How does a small protein grip a surface where greasy side chains lie among charges and exposed backbone? It has to cover the nonpolar atoms while leaving the polar ones with water or a new partner. This site, on a bacterial PaaI family thioesterase, poses that problem.

The target sequence is: MDIQWIQEMLKDNFIEELGIEFLEKNDSGVILKLNASKKLMAPNGYIHGGAITSLADTACGIGTFLTLEKDQNFTTIELKTNFISAAKDGEDILCESKIIHKGRTTQVWDATVFNPDNKKKIALTRCTQFIFNK

The starting design, a helical minibinder of 67 residues, is: SPNVPEISTEDLANVLRAYLNALMTGKQALRVFRRYAVTKEQVMKAEGLSEEEAEELIERIRREAAQ

Backbone model:
Amino acid sequence: MDIQWIQEMLKDNFIEELGIEFLEKNDSGVILKLNASKKLMAPNGYIHGGAITSLADTACGIGTFLTLEKDQNFTTIELKTNFISAAKDGEDILCESKIIHKGRTTQVWDATVFNPDNKKKIALTRCTQFIFNK
Amino acid sequence: SPNVPEISTEDLANVLRAYLNALMTGKQALRVFRRYAVTKEQVMKAEGLSEEEAEELIERIRREAAQ
């Protein structure tokens, strides 16, 4: 499968500004990478929690978009992140989203933010999407 | 990529839905059309459009991309 069209959706917006890259789609969701830079650091020298949350939100949003039928759209109504460990500039940071519930008007997604090299869990996100007809 | 990649009908439908739902701009959609050498016939099939409807959508995308 060629993923270049998905990369276009991530250009010229907030997602590109954060250095978020689409890696793959699987049976239950998507995998994204955060290409961190010094501008994403919080004052304590670790990657800002807002950037981590934005990575997870994006992974859930792309996952939801790929499940939509003709004339459907969605909006996020709940996004909650628990931060498990800090991450530094230079670490590999991935996020995998997984659909948990696919209903007629709602979807629930989990996203795990992790370092793939050592399996360190960085954050866990639950996201609720409202699905509507356009 | 060494070859022009193919886009499936399902993927093209996703691109068009992204555009129509303002998740892609006309410029972004046009770059996808150029990358995959998207034809009018593919647009017709992806969205279930008549030739005239597909032509109008493509022209809307081009017009927006030129802004």

The target offers Trp5, Met9, Phe65 and Leu66 on helices, acidic groups at Asp2, Glu8 and Asp12, and a strand running from Gln72 to Phe74. All the structures and effects described here are predictions from models, and none has been checked by experiment. Each mutant is built from and compared with the template, meaning the best design so far. Changed residues always belong to the binder.

The first mutant changes Val15 to Ser in helix 1 and Val32 to Leu in helix 2. Both valines rest against target Trp5, and Val32 also meets target Glu8. The pair is predicted to destabilize the complex and is dropped. No reliable binding geometry emerges, but serine may be too polar beside the indole ring, or leucine too bulky.

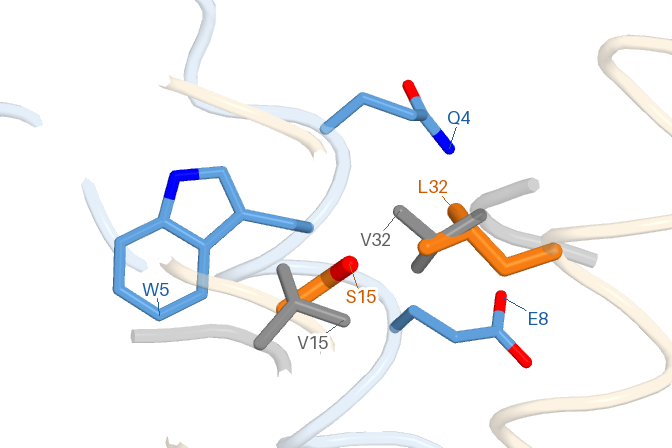
Val15 to Ser and Val32 to Leu near target Gln4, Trp5 and Glu8, with old side chains gray, new ones orange and target residues blue. Throughout, dashed lines are the polar contacts of just the one model drawn; the text counts only contacts that most of the models share.

Next come Asn21 to Leu in helix 1 and Arg31 to His in helix 2. Asn21 hydrogen-bonds to the target's Gln72 backbone and Lys134 and touches its Asn73, while Arg31 forms salt bridges with target Glu8 and Asp12. This mutant is predicted to be severely damaging. Its placement is uncertain, though leucine cannot make those hydrogen bonds, and a short, mostly neutral histidine probably replaces arginine poorly.

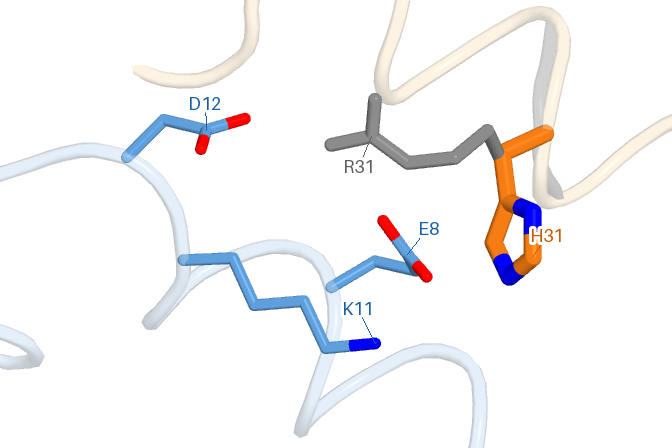
Arg31 to His, laid onto the template's pose, with target Glu8, Lys11 and Asp12.

Asp11 to Phe alters a helix 1 residue that touches and hydrogen-bonds to target Trp5, and Arg35 to Ile alters a helix 2 neighbor of target Gln4. Strong destabilization is predicted, with no dependable structure. Losing the carboxylate that partners the tryptophan is one plausible cause.

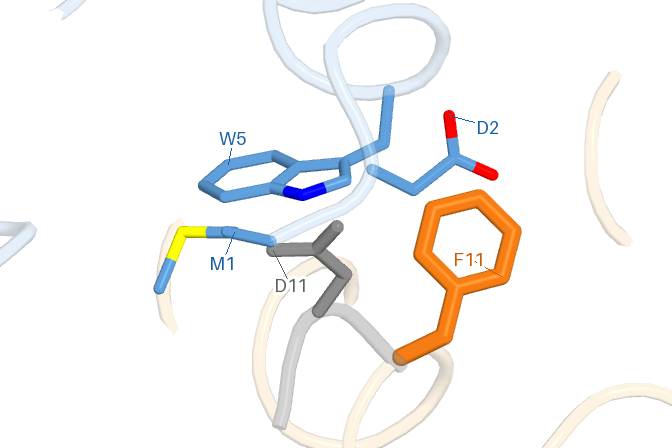
Asp11 to Phe beside target Met1, Asp2 and Trp5.

Leu23 to Tyr is a single change in the loop after helix 1, where leucine lies against target Phe65. It is predicted to stabilize the complex and enters the template. Tyrosine keeps that contact, reaches target Met9 and Phe74, and hydrogen-bonds to target Asn73 and the Phe74 backbone. Binder Arg17 also gains target Leu68, while binder Met24 loses target Glu8. A ring with a polar tip seems suited to this boundary between nonpolar patch and strand.

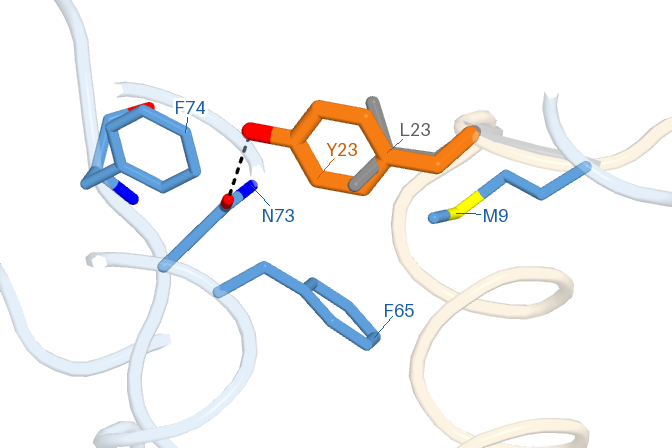
Leu23 to Tyr among target Met9, Phe65, Asn73 and Phe74.

Ala18 to Leu enlarges a helix 1 residue facing target Phe65, while Val32 to Ala trims one touching target Trp5 and Glu8. The combination is predicted to be damaging and is set aside. The binder cannot be placed with confidence, so crowding at position 18 and a gap at 32 are only possibilities.

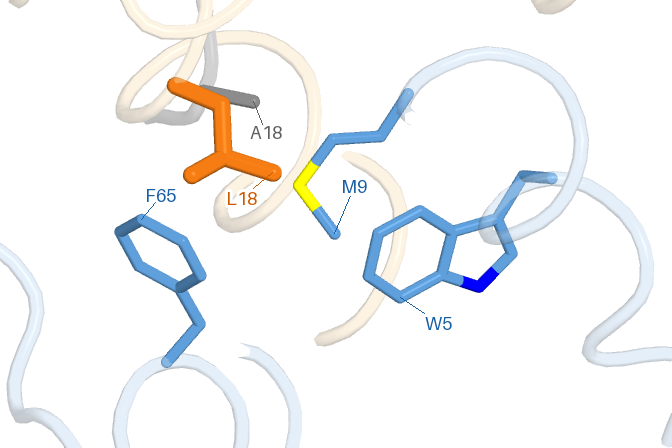
Ala18 to Leu with target Trp5, Met9 and Phe65.

Another mutant joins Asn14 to Leu with Ala18 to Gly, a turn apart on helix 1. Both old residues touch target Phe65, and Asn14 also touches target Trp5. The prediction is advantageous, and both changes are carried forward. Leu14 spans target Trp5, Phe65 and Leu66, whereas Gly18 only grazes the phenylalanine. The binder's opening loop gains contacts with target Met1 and Asp2, although binder Asp11, Arg17 and Met24 each lose an interaction. Leucine probably matches the oily patch better than an amide does, and glycine may give it room to settle, but their contributions cannot be separated.

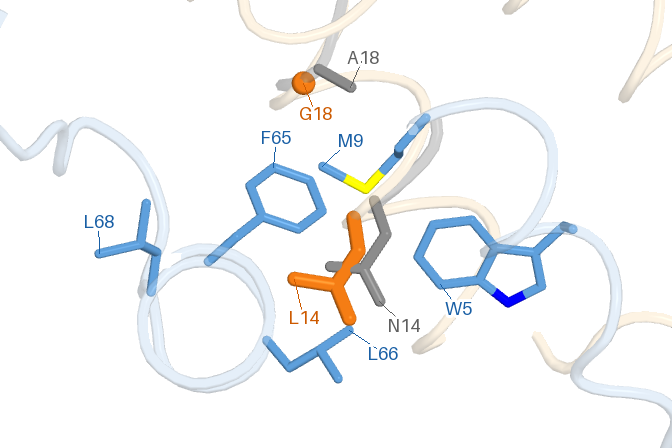
Asn14 to Leu and Ala18 to Gly against target Trp5, Met9, Phe65, Leu66 and Leu68.

Leu14 to Tyr, Gly18 to Ala and Tyr23 to Gln then arrive together. The old residues cluster around target Phe65, with Leu14 on the nonpolar patch and Tyr23 bonded to the strand. This mutant is predicted to destabilize the complex greatly. Tyr14 keeps leucine's partners and adds a hydrogen bond to the target's Leu66 backbone, and Ala18 meets target Phe65. Gln23 still bonds to target Asn73 but loses target Phe74. That loss, or the added bulk on helix 1, may outweigh the new bond.

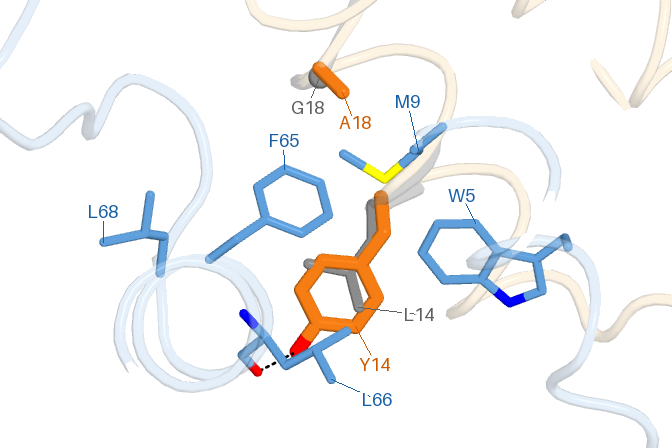
Leu14 to Tyr and Gly18 to Ala with target Trp5, Met9, Phe65, Leu66 and Leu68.

Asn21 to Asp and Tyr23 to Gly replace residues that hydrogen-bond to the target's strand, the first at Gln72 and the second at Asn73 and Phe74. Heavy damage is predicted. Asp21 forms a salt bridge with target Lys134 in place of its strand contacts, and Gly23 makes no lasting contact. Releasing the strand probably costs more than the charge pair returns.

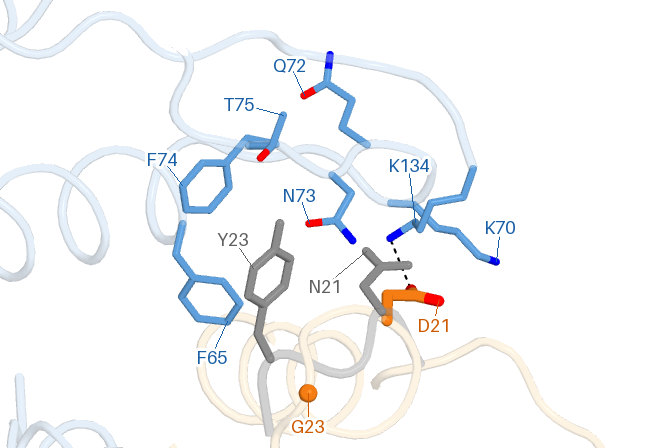
Asn21 to Asp and Tyr23 to Gly near target Phe65, Gln72, Asn73, Phe74 and Lys134.

Asn21 to Asp appears again, now with Arg35 to Tyr. In the template, Asn21 bonds to the target's Gln72 backbone and Arg35 pairs with target Asp2. These changes are predicted to destabilize the complex. Asp21 again turns to target Lys134, Tyr35 leans on target Gln4, and the binder's opening loop loses contacts with target Met1 and Asp2. Aspartate lacks the amide's hydrogen bond donor and tyrosine lacks arginine's charge, so either could be responsible.

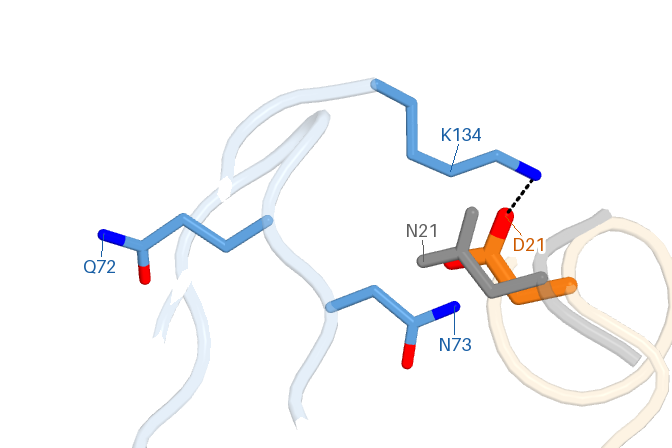
Asn21 to Asp with target Gln72, Asn73 and Lys134.

Within helix 1, the next mutant combines Leu14 to Asn, Gly18 to Asn and Leu20 to Phe. Leu14 covers the nonpolar patch, while Gly18 and Leu20 merely brush target Phe65 and Lys134, respectively. The set is predicted to be highly damaging, and no trustworthy arrangement results. Polar amides facing a greasy surface are a likely liability.

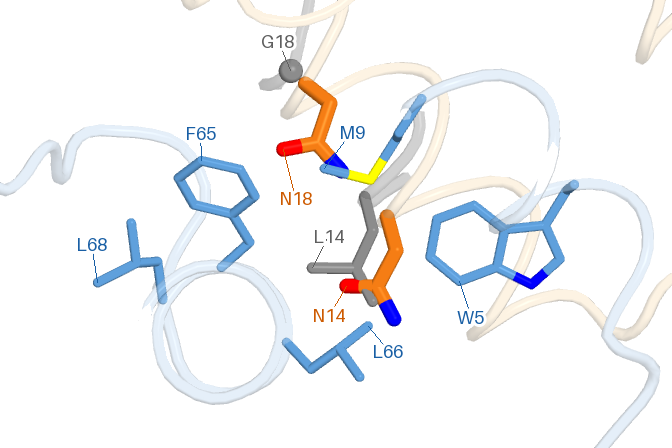
Leu14 to Asn and Gly18 to Asn with target Trp5, Met9, Phe65, Leu66 and Leu68.

Glu6 to Lys reverses a charge in the opening loop, where glutamate touches target Met1 and shares a backbone hydrogen bond with target Asp2. The change is predicted to be tolerated, with no clear gain, so the template stands. Lysine keeps both interactions, presumably because a bond between backbones depends little on the side chain.

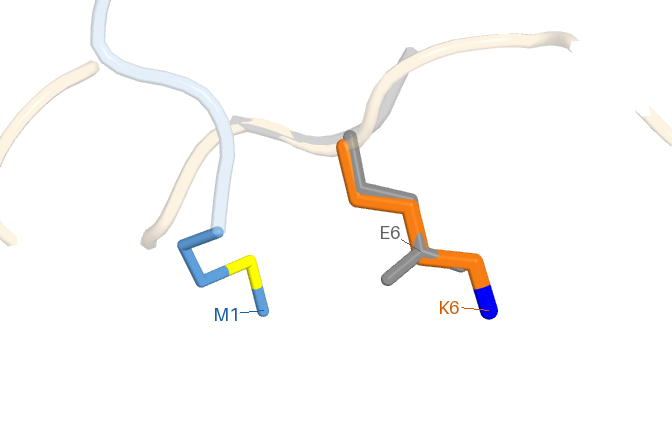
Glu6 to Lys beside target Met1.

Leu20 to Phe is next paired with Tyr23 to Phe. Leu20 hardly reaches target Lys134, whereas Tyr23 both covers target Phe65 and bonds to the strand. The model predicts a less stable complex. Phe20 finds no consistent partner, and Phe23 stays against target Phe65 and Phe74 without the hydrogen bonds. This suggests that the hydroxyl matters, although position 20 may share the blame.

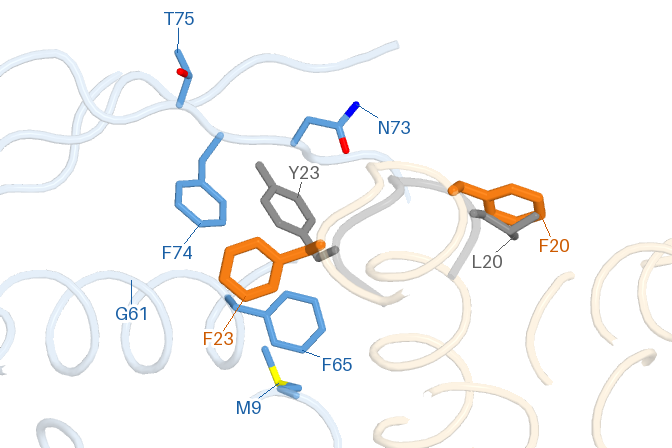
Leu20 to Phe and Tyr23 to Phe near target Met9, Phe65, Asn73 and Phe74.

Glu6 to Lys returns alongside Tyr19 to Phe in helix 1 and Gln42 to Met in helix 3. Of the old residues, only Glu6 steadily contacts the target, at Met1 and Asp2. The mutant is predicted to be advantageous and becomes the template. Lys6 preserves those contacts, while Phe19 and Met42 stay off the interface, so contacts do not explain the gain. Since Lys6 alone is neutral, the other changes probably contribute, perhaps through the binder's own fold.

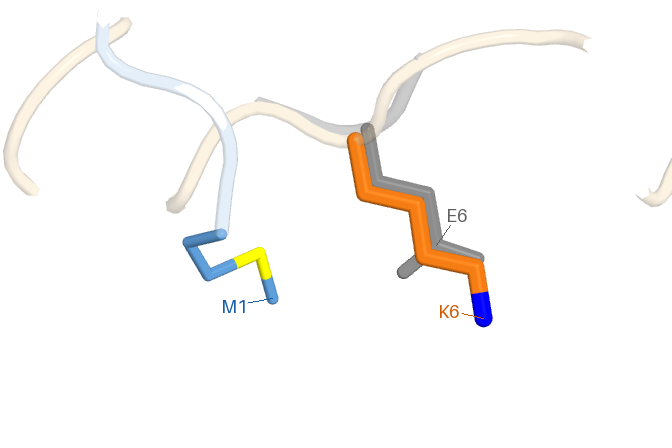
Glu6 to Lys with target Met1.

Ile7 to Val shortens an opening-loop residue lying on target Trp5, and Glu47 to Pro replaces a helix 3 residue that skims target Lys70. Together they are predicted to destabilize the complex sharply. Val7 scarcely reaches target Met1 and Trp5, Pro47 has no steady partner, and binder Leu14 loses target Leu66. Thinner cover over the tryptophan could be the cause, as could proline's tendency to disrupt helices.

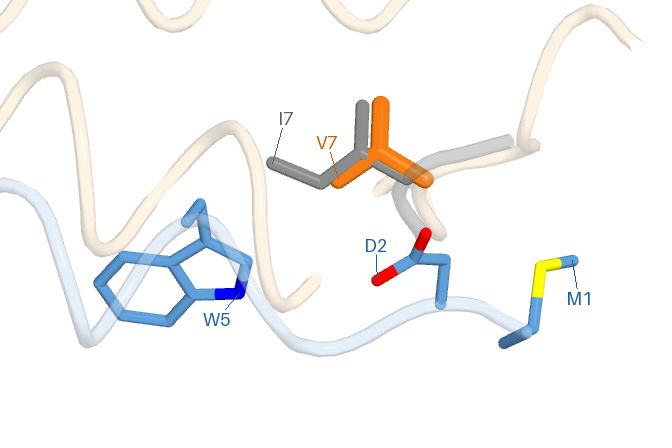
Ile7 to Val near target Met1, Asp2 and Trp5.

Val4 to Ala affects an opening-loop position with no persistent target contact. Its predicted effect is neutral, and it is not kept. Alanine makes no steady contact either, which probably explains the indifference.

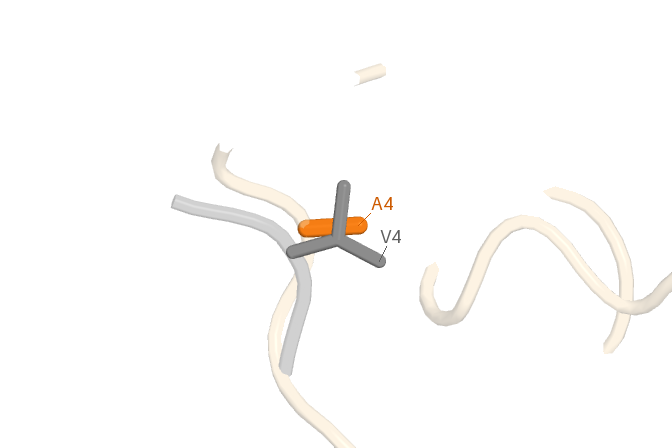
Val4 to Ala, with no target residue near enough to draw.

Leu14 to Phe changes only the residue bridging target Trp5, Phe65 and Leu66. It is predicted to be damaging. Phenylalanine touches the same partners, so the contacts alone give no reason. A rigid, flat ring may fit this space less well than a smaller, branched chain.

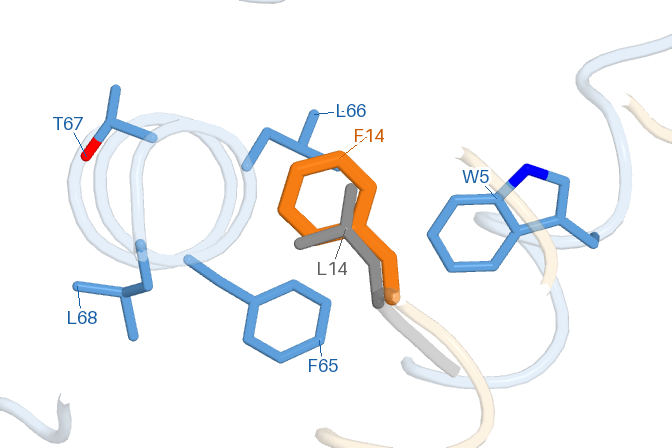
Leu14 to Phe among target Trp5, Phe65, Leu66, Thr67 and Leu68.

Ile7 to Asp and Asp11 to Ser both alter neighbors of target Trp5, one a nonpolar contact and the other a hydrogen bond partner. A large loss of stability is predicted. Neither new residue holds the tryptophan: Ser11 meets target Met1, and Asp7 only brushes it. Binder Pro5 and Lys6 also lose target Asp2. New contacts elsewhere, mostly with target Met1, apparently cannot make up for uncovering the indole.

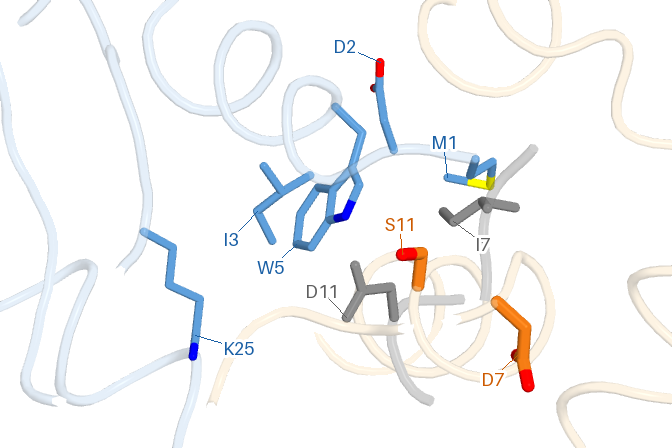
Ile7 to Asp and Asp11 to Ser with target Met1, Asp2, Ile3 and Trp5.

Phe33 to Val in helix 2 comes with Glu47 to Leu. Phe33 has no steady target contact, and Glu47 only a glancing one with target Lys70. The pair is predicted to stabilize the complex, and both changes join the template. Neither new side chain engages the target, while binder Lys6 loses target Met1 and binder Asn21 loses its bond to target Gln72. The contacts leave the gain unexplained, though better packing within the binder is possible.

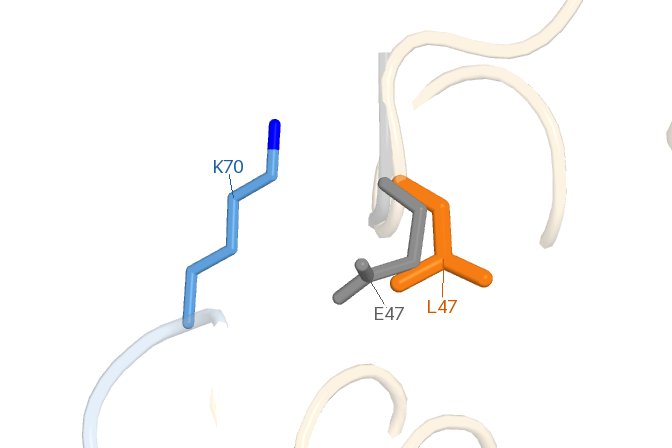
Glu47 to Leu near target Lys70.

Val4 to Ala is then combined with Ala22 to Gly, both at loop positions without lasting target contacts. The changes are predicted to be tolerated but bring no clear benefit, and the template is retained. Both new residues remain off the interface, which is probably why they matter little.

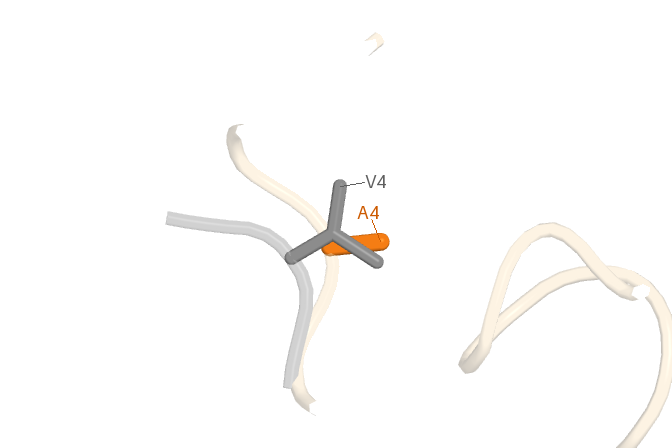
Val4 to Ala, with no target residue within drawing range.

The best design overall therefore carries Glu6 to Lys, Asn14 to Leu, Ala18 to Gly, Tyr19 to Phe, Leu23 to Tyr, Phe33 to Val, Gln42 to Met and Glu47 to Leu. It is predicted to form a far more stable complex than the starting design, and its interface is modelled with confidence.

Its sequence is: SPNVPKISTEDLALVLRGFLNAYMTGKQALRVVRRYAVTKEMVMKALGLSEEEAEELIERIRREAAQ

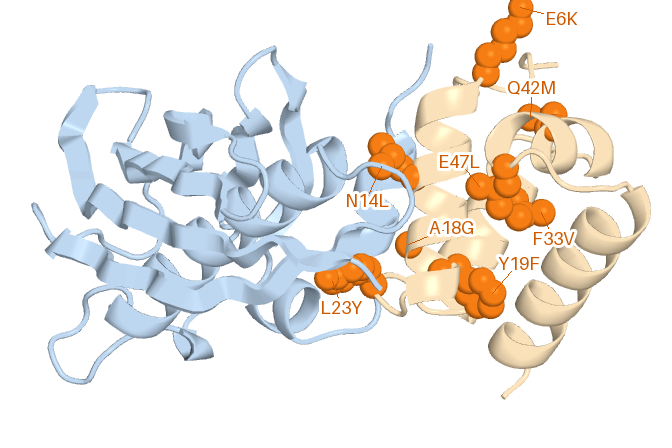
The whole final complex, with the target pale blue, the binder pale orange and side chains that differ from the start as orange spheres.

The predictions favor a binder that surrounds target Trp5, using nonpolar side chains at binder positions 7, 15 and 32, a hydrogen bond acceptor at 11 and tyrosine at 36. At binder position 14 they prefer leucine to an aromatic ring for spanning target Trp5, Phe65 and Leu66, accompanied by a very small residue at 18. At binder position 23 they favor tyrosine, whose ring covers target Phe65 and Phe74 while its hydroxyl reaches the strand's backbone. The preferences for Tyr23 over leucine and Leu14 over phenylalanine have the cleanest support, because each comes from a single change.

Around this core, the favored design keeps binder Arg31 against target Glu8 and Asp12, binder Arg35 against target Asp2, and neutral amides at binder positions 21 and 28. Binder position 6 bonds through its backbone and accepts either charge. With the caution that most of this evidence comes from combined changes, the predictions argue against shrinking the tryptophan's nonpolar neighbors or making them polar, adding bulk at 18, removing the ring or hydroxyl at 23, giving up the interface arginines, and placing proline at 47 in helix 3.